# Mutations at the interface of a nanobody and a Phytophthora GIY-YIG protein

The nanobody covered a patch of β-strands, adjoining loops and the end of a helix on its target, a GIY-YIG domain-containing protein from Phytophthora. This surface mixed aliphatic side chains with basic and acidic ones.

Target sequence: MIGHIYRVIHLESDVQYVGSTLNEPLKRWQKHKQHYHEWVNDKRGKCEIYPYFQEHGINKFKLIPIKTYDVVERKHLEAYESLWISKLACVNKVNPFQIKKTIQKAAL

Starting nanobody sequence: DVQLQESGGGLVQAGGSLRLSCAASGSISDIDSYGWWRQAPGKEREFVARIFTDGDTDLADSVKGRFTISIDSAENTLALQMNRLKPEDTAVYYCFAEDLLRYWGQGTQVTVSS

Predicted complex (target, then binder):
Amino acid sequence: MIGHIYRVIHLESDVQYVGSTLNEPLKRWQKHKQHYHEWVNDKRGKCEIYPYFQEHGINKFKLIPIKTYDVVERKHLEAYESLWISKLACVNKVNPFQIKKTIQKAAL
Amino acid sequence: DVQLQESGGGLVQAGGSLRLSCAASGSISDIDSYGWWRQAPGKEREFVARIFTDGDTDLADSVKGRFTISIDSAENTLALQMNRLKPEDTAVYYCFAEDLLRYWGQGTQVTVSS
Repeated sequence: MIGHIYRVIHLESDVQYVGSTLNEPLKRWQKHKQHYHEWVNDKRGKCEIYPYFQEHGINKFKLIPIKTYDVVERKHLEAYESLWISKLACVNKVNPFQIKKTIQKAAL
Repeated sequence: DVQLQESGGGLVQAGGSLRLSCAASGSISDIDSYGWWRQAPGKEREFVARIFTDGDTDLADSVKGRFTISIDSAENTLALQMNRLKPEDTAVYYCFAEDLLRYWGQGTQVTVSS
């Protein structure tokens, strides 16, 4: 199976979110938009990026693919996602192993 | 490594125009976007404009309708056309390039006199 790792970035700040999908990344982006609207209407649980969508407007965000992997199951893809979350400064909540790190280079 | 070299800054009267350029070189094949941030004396750095390699653009509300961002892919240069400049636009303008990391230029001064 082909899995995709991606980030959703705010166009005007350093806010970003890391995710993964076994579907096409553009299809996943449409799902994020749909699920965000459901959350706004109290029909779905929170994702860490949704308050930022609400603050800035979802039209100020873009999904950017990072990497593809050949995986054997969803848990395999989730392991890759966790590694990317630990590499990048992102708004994701850490998994049970607390592997999130701030890894973003700014040369100023 | 990505190298960024800015040019085109200077002194201009309010209402005037300037065109900033940024030449990008090095390992640029993985860059997703280019853009500009600015920093006025004693203020925090603020976003100005971004252009993605797929053509999508974003501009800060304070510069919409006055500034235009573009890429000349034949010359690997980023440009910022700044029209109807105001004293509030006075700042050091920094070019950036971004993939998973963000690379910055050295900055170019823009001074808008009243």

All structures and binding effects were computed and would need to be confirmed by experiment. Residues were numbered sequentially along each chain, without an antibody numbering scheme. Every mutation was in the binder, and each variant was built on and compared with the current lead, initially the starting design.

## 1. Glu98→Gln

Glu98 in CDR3 only grazed target Arg7. The predicted verdict on Glu98→Gln was strongly detrimental, and no reliable pose emerged. Glutamine is similar in size but neutral, suggesting that negative charge near target Arg7 mattered despite the marginal contact.

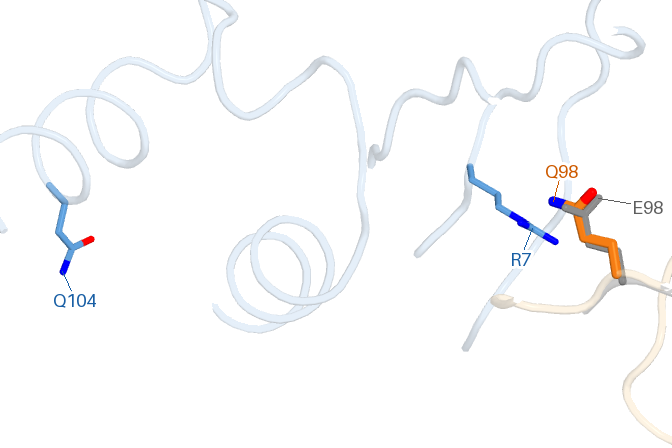
Glu98→Gln near target Arg7 and Gln104, with the old side chain gray, the new one orange and target residues blue. Throughout, dashed lines are the polar contacts of just the one model drawn; the discussion ignores those that don't recur across predictions.

## 2. Asp30→Gly, Glu98→Arg and Arg102→Tyr

Asp30 in CDR1 had no persistent contact; in CDR3, Glu98 grazed target Arg7 and Arg102 formed a salt bridge with target Asp14. Together, the mutations were predicted to reduce binding. The variant could not be placed confidently and was dropped. Repulsion from target Arg7 or loss of the salt bridge may have contributed.

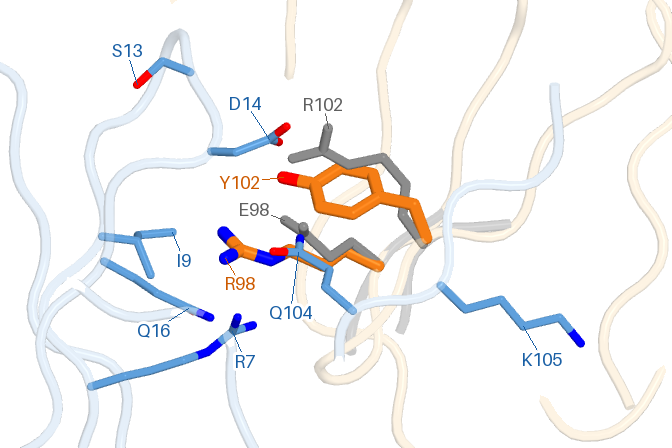
Arg102→Tyr and Glu98→Arg overlaid on the earlier pose, with target residues including Arg7, Asp14 and Gln16.

## 3. Arg50→Phe

Arg50 in CDR2 lightly touched target Ile9, His10 and Leu11. With Arg50→Phe, predicted affinity decreased sharply, and the pose was uncertain. Despite its aliphatic neighbours, this position seemed to need arginine's polar tip, which a phenyl ring lacks.

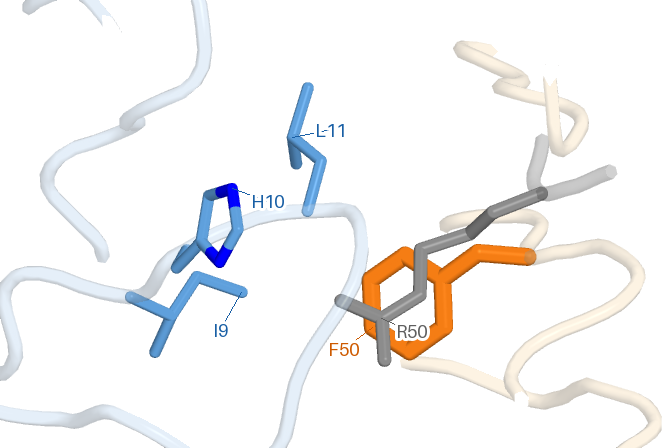
Arg50→Phe beside target Ile9, His10 and Leu11.

## 4. Ile31→Val, Leu100→Gly and Arg102→Lys

Ile31 in CDR1 made no lasting contact. In CDR3, Leu100 rested against target Arg7, Ile66, Trp84 and Leu88, and Arg102 paired with target Asp14. The combination was computed to be beneficial and became the current lead.

Val31 stayed clear of the target, Gly100 made a backbone hydrogen bond to target Gln16, and Lys102 lay against target Asp14. Binder Asp99 lost its backbone bond to target Arg7, but binder Asp32 reached target Ile64 and binder Arg50 hydrogen-bonded to the backbone of target His10 and Leu11. Removing leucine may have let the binder seat better, although this variant did not isolate that mutation.

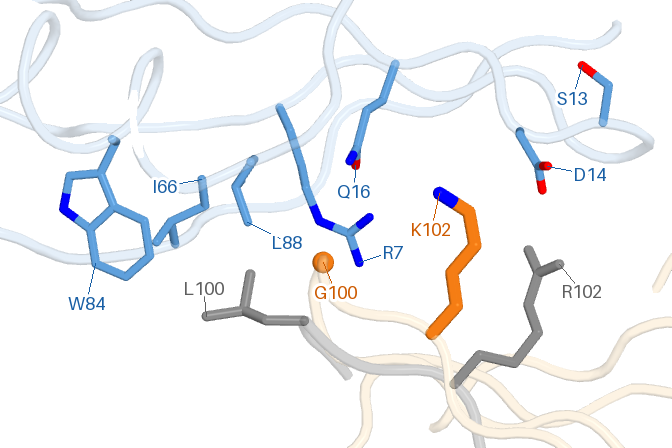
Leu100→Gly and Arg102→Lys among target residues including Asp14, Gln16, Trp84 and Leu88.

## 5. Arg50→Thr and Lys102→Tyr

Arg50 bonded to the backbone of target His10 and Leu11, while Lys102 touched target Asp14. The prediction for the pair was greatly reduced binding, with no dependable pose. Threonine was probably too short to reach that backbone, though the tyrosine may also have contributed.

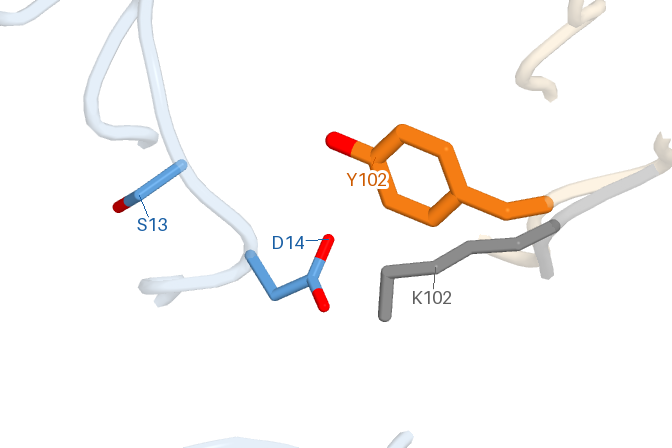
Lys102→Tyr overlaid on the earlier pose, near target Ser13 and Asp14.

## 6. Arg50→Lys

This mutation altered only Arg50, the partner of the target backbone at His10 and Leu11. Predicted affinity fell steeply, and the binder could not be reliably positioned. Positive charge alone thus appeared insufficient: arginine's flat guanidinium group can span neighbouring backbone carbonyls in a way that lysine's amine cannot readily match.

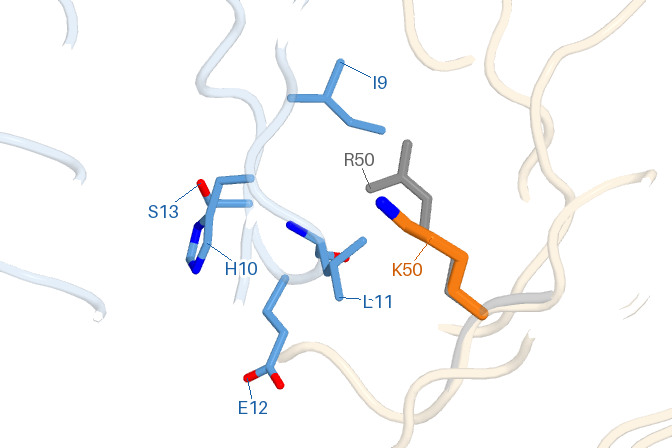
Arg50→Lys overlaid on the earlier pose, beside target Ile9 through Ser13.

## 7. Phe52→Arg, Asp54→Glu and Asp56→Pro

In CDR2, Phe52 sat against target Ile9, Leu11, Lys62 and Ile64, while Asp54 and Asp56 formed salt bridges with target Lys62. The computed verdict was highly detrimental, and no convincing pose was found. Plausible causes included a positive charge on a hydrophobic patch, altered salt-bridge geometry and proline's constraint on the loop.

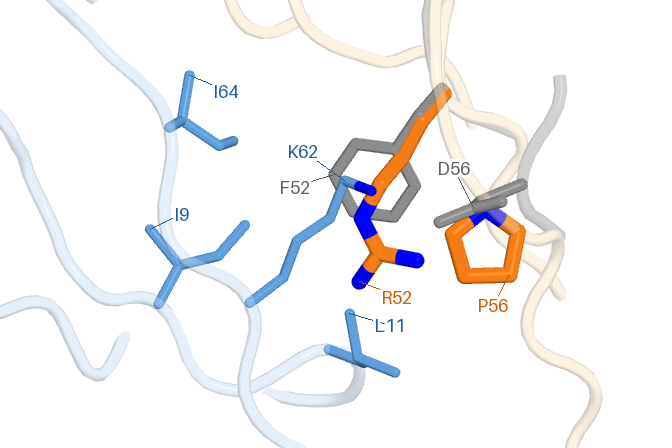
Phe52→Arg and Asp56→Pro overlaid on the earlier pose, with target Ile9, Leu11, Lys62 and Ile64.

## 8. Asp54→Trp and Asp56→Pro

Both aspartates paired with target Lys62. Replacing them was predicted to weaken binding severely and left the pose unresolved. Binder Phe52 was retained here, so lost acidity or a distorted loop probably sufficed to disrupt the interface.

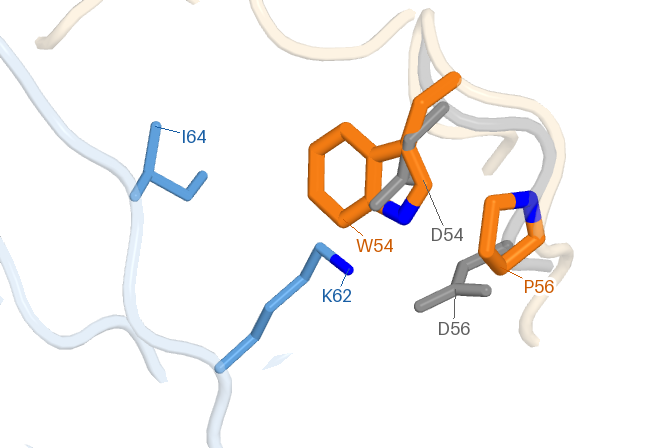
Asp54→Trp and Asp56→Pro overlaid on the earlier pose, near target Lys62 and Ile64.

## 9. Asp58→His

Asp58 in CDR2 touched target Leu11 and Glu12 and formed a salt bridge with target Lys60, but its charge lay close to that of Glu12. With Asp58→His, predicted affinity increased, and the mutation was carried forward.

His58 kept the packing and hydrogen-bonded to target Glu12. A like-charge approach between binder Lys64 and target Lys60 also disappeared. Exchanging repulsion for a hydrogen bond apparently outweighed the lost salt bridge.

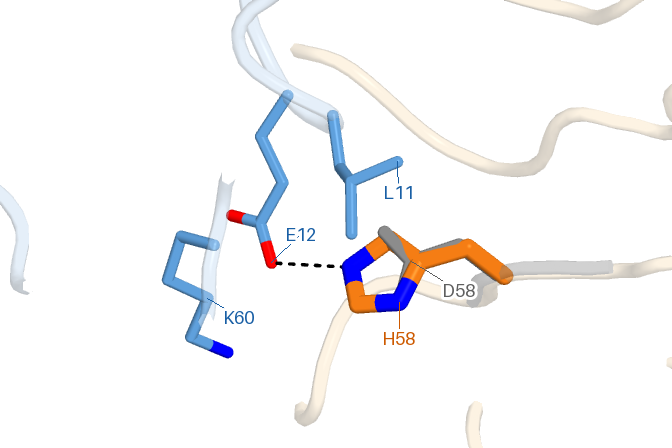
Asp58→His near target Leu11, Glu12 and Lys60, with the old binder overlaid on the new pose.

## 10. Asp32→Glu and Asp54→Leu

Asp32 in CDR1 paired with target Arg7 and touched target Ile64, while Asp54 paired with target Lys62. The variant was modelled as strongly detrimental. Glu32 preserved its predecessor's contacts, whereas Leu54 made no stable contact, and binder Arg50 lost its bond to target His10. The missing acid at position 54 was the likelier cause, though it was not tested alone.

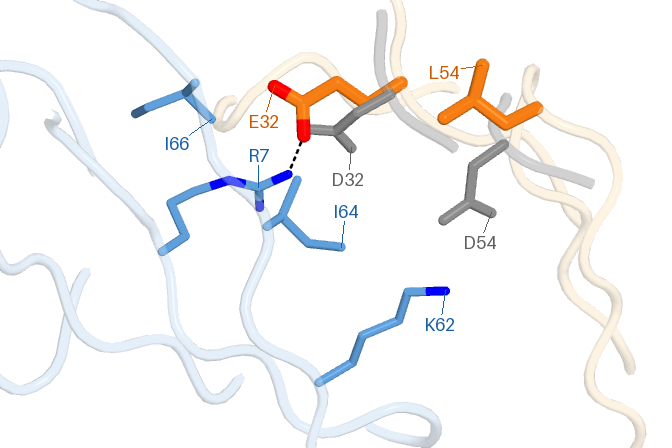
Asp32→Glu and Asp54→Leu with target Arg7, Lys62, Ile64 and Ile66.

## 11. Ser33→Thr, Asp56→Glu and Glu98→Asp

Ser33 in CDR1 brushed target Arg7, with which Glu98 now formed a salt bridge, and Asp56 paired with target Lys62. The prediction was essentially unchanged binding, so the current lead was retained.

Thr33 made no regular contact, and the exchanged acids kept their salt bridges, which probably explained the tolerance. Binder Trp37 and Arg50 gained packing against target Glu12 and Leu11, respectively, but Arg50 lost its bond to target His10 and binder Lys102 approached the like-charged target Arg7.

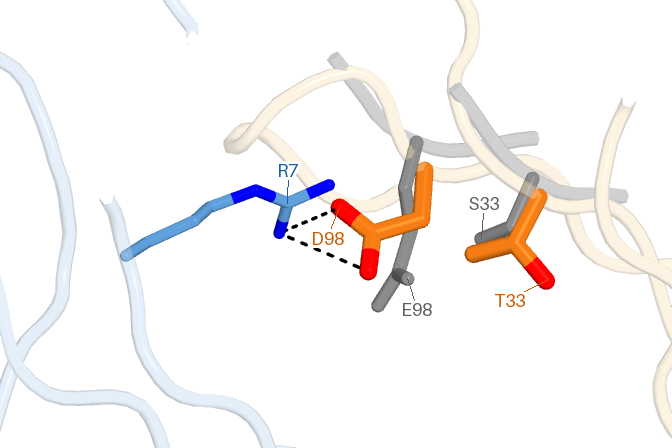
Glu98→Asp and Ser33→Thr beside target Arg7.

## 12. Glu98→Asp and Leu101→Arg

In CDR3, Glu98 paired with target Arg7 and Leu101 leaned on target Leu88. Modelled affinity rose, and both mutations entered the current lead.

Asp98 kept the salt bridge, and binder Lys102 gained a hydrogen bond to the backbone of target Ser13. Arg101, however, lay near the like-charged target Lys87. The mutated residues' own contacts did not explain the gain; a small adjustment of CDR3 was one possibility.

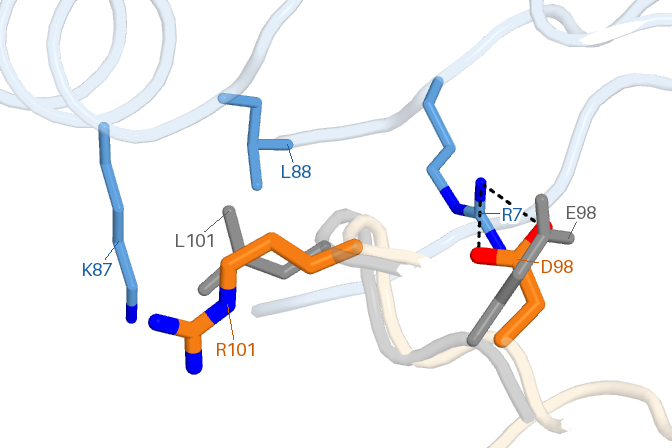
Leu101→Arg and Glu98→Asp with target Arg7, Lys87 and Leu88.

## 13. Gly100→Trp

Gly100 made a backbone hydrogen bond to target Gln16. The predicted verdict on Gly100→Trp was detrimental. Trp100 kept that bond and packed against target Arg7, Trp84, Lys87 and Leu88, but binder Arg50 and Lys102 lost their bonds to target His10 and Ser13, respectively. Added bulk may have shifted the binder away from these backbone partners.

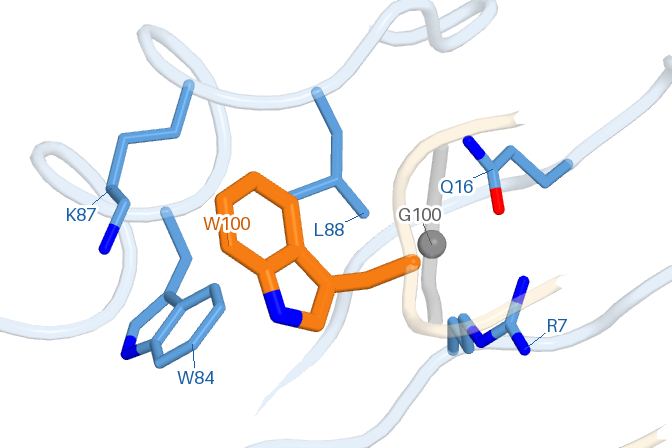
Gly100→Trp among target Arg7, Gln16, Trp84, Lys87 and Leu88.

## 14. Phe52→Asp and His58→Met

Phe52 covered target Ile9, Leu11, Lys62 and Ile64. His58 touched target Leu11, Glu12 and Lys60 and hydrogen-bonded to Glu12. The mutations were predicted to reduce binding greatly.

Asp52 formed a salt bridge with target Lys62, and Met58 touched only target Leu11. Binder Arg50 also packed there but lost its bond to target His10. The new ion pair apparently could not make up for the lost aromatic packing and hydrogen bonding.

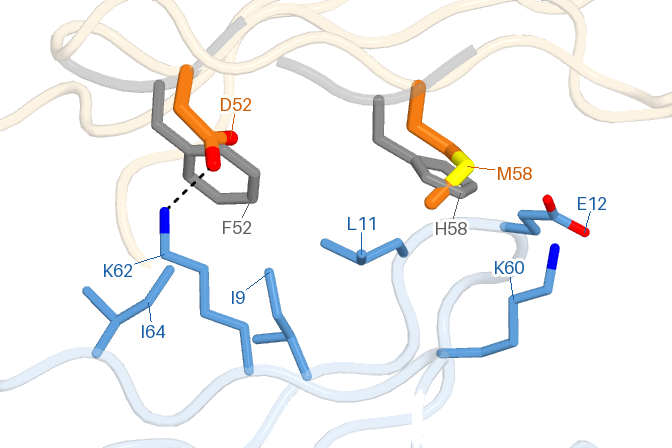
His58→Met and Phe52→Asp with target residues including Ile9, Leu11, Glu12 and Lys62.

## 15. His58→Asp and Asp98→Arg

His58 hydrogen-bonded to target Glu12, and Asp98 paired with target Arg7. Expected affinity dropped sharply, and no trustworthy pose was obtained. Each mutation probably replaced a favorable interaction with like-charge repulsion, but their shares could not be separated.

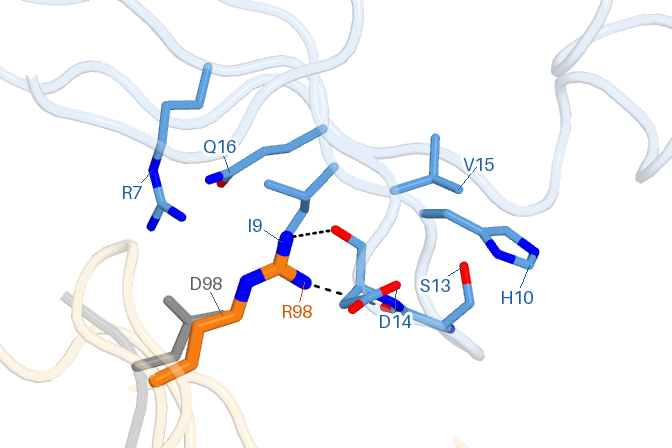
Asp98→Arg with target residues including Arg7, Asp14 and Gln16.

## 16. Gly100→Leu

This mutation restored the starting residue in place of Gly100, which made a backbone bond to target Gln16. It was computed to be detrimental. Leu100 kept the bond and regained contact with target Arg7, Ile66, Trp84 and Leu88, yet binder Arg50 again lost its bond to target His10. As with tryptophan, local packing seemed to come at the expense of overall fit. The lost bond was unlikely to be the whole explanation, since variant 11 tolerated its absence.

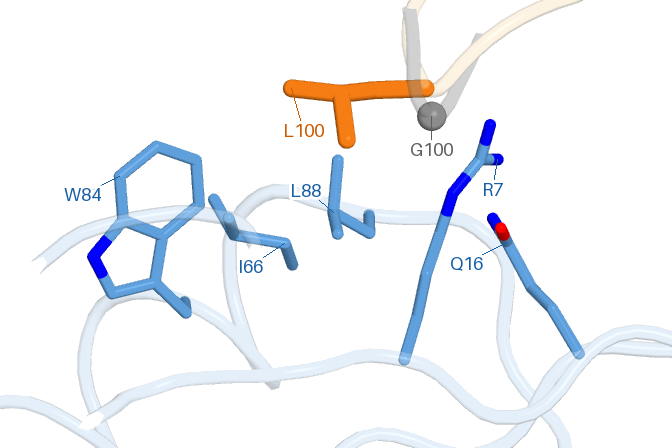
Gly100→Leu among target Arg7, Gln16, Ile66, Trp84 and Leu88.

## 17. Asp56→Phe

Asp56 formed a salt bridge with target Lys62. Asp56→Phe was predicted to leave binding about the same and was not adopted. Phe56 lay against target Leu11 and Lys62, while binder Arg50 came near the like-charged target Arg7. Nonpolar contact may have compensated for the salt bridge, particularly with binder Asp54 still present.

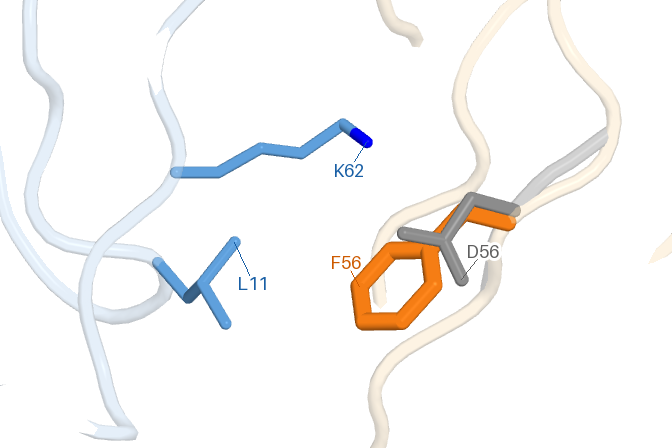
Asp56→Phe beside target Leu11 and Lys62.

## The best design and what the target favored

Variant 12 was the best design, predicted to bind far better than the start. It carried Ile31→Val, Asp58→His, Glu98→Asp, Leu100→Gly, Leu101→Arg and Arg102→Lys, and its interface was modelled with confidence.

Final nanobody sequence: DVQLQESGGGLVQAGGSLRLSCAASGSISDVDSYGWWRQAPGKEREFVARIFTDGDTHLADSVKGRFTISIDSAENTLALQMNRLKPEDTAVYYCFADDGRKYWGQGTQVTVSS

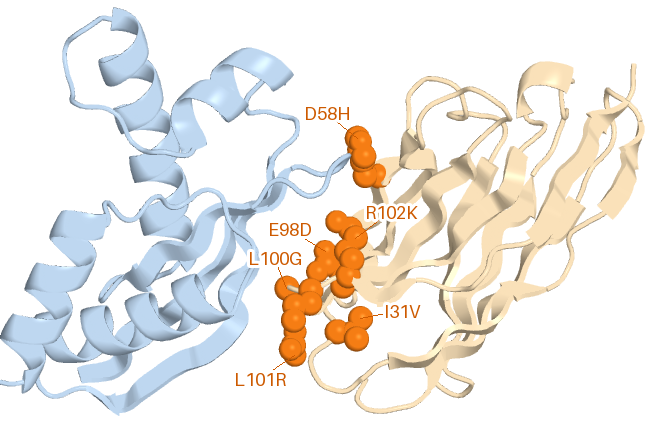
The whole final complex, with the target pale blue, the binder pale orange and side chains that differ from the start as orange spheres.

The predictions favored a CDR2 with arginine at position 50 to engage the backbone of target His10 and Leu11, phenylalanine at 52 over the target's aliphatic patch, and histidine at 58 beside target Glu12. They also favored acids at binder positions 32 and 98 facing target Arg7, and at 54 facing target Lys62, although the evidence for 32, 52 and 54 came only from contacts and combined mutations. In CDR3, glycine was preferred at 100, and lysine at 102 engaged target Ser13 and Asp14. Binder position 56 was more permissive, accepting either acid or phenylalanine.

The predictions argued against replacing binder Arg50, even with lysine, removing the negative charge at 98, placing an acid at 58 or adding bulk at 100. Charged residues at 52 and proline at 56 also warranted caution, having appeared only in strongly disfavored combinations.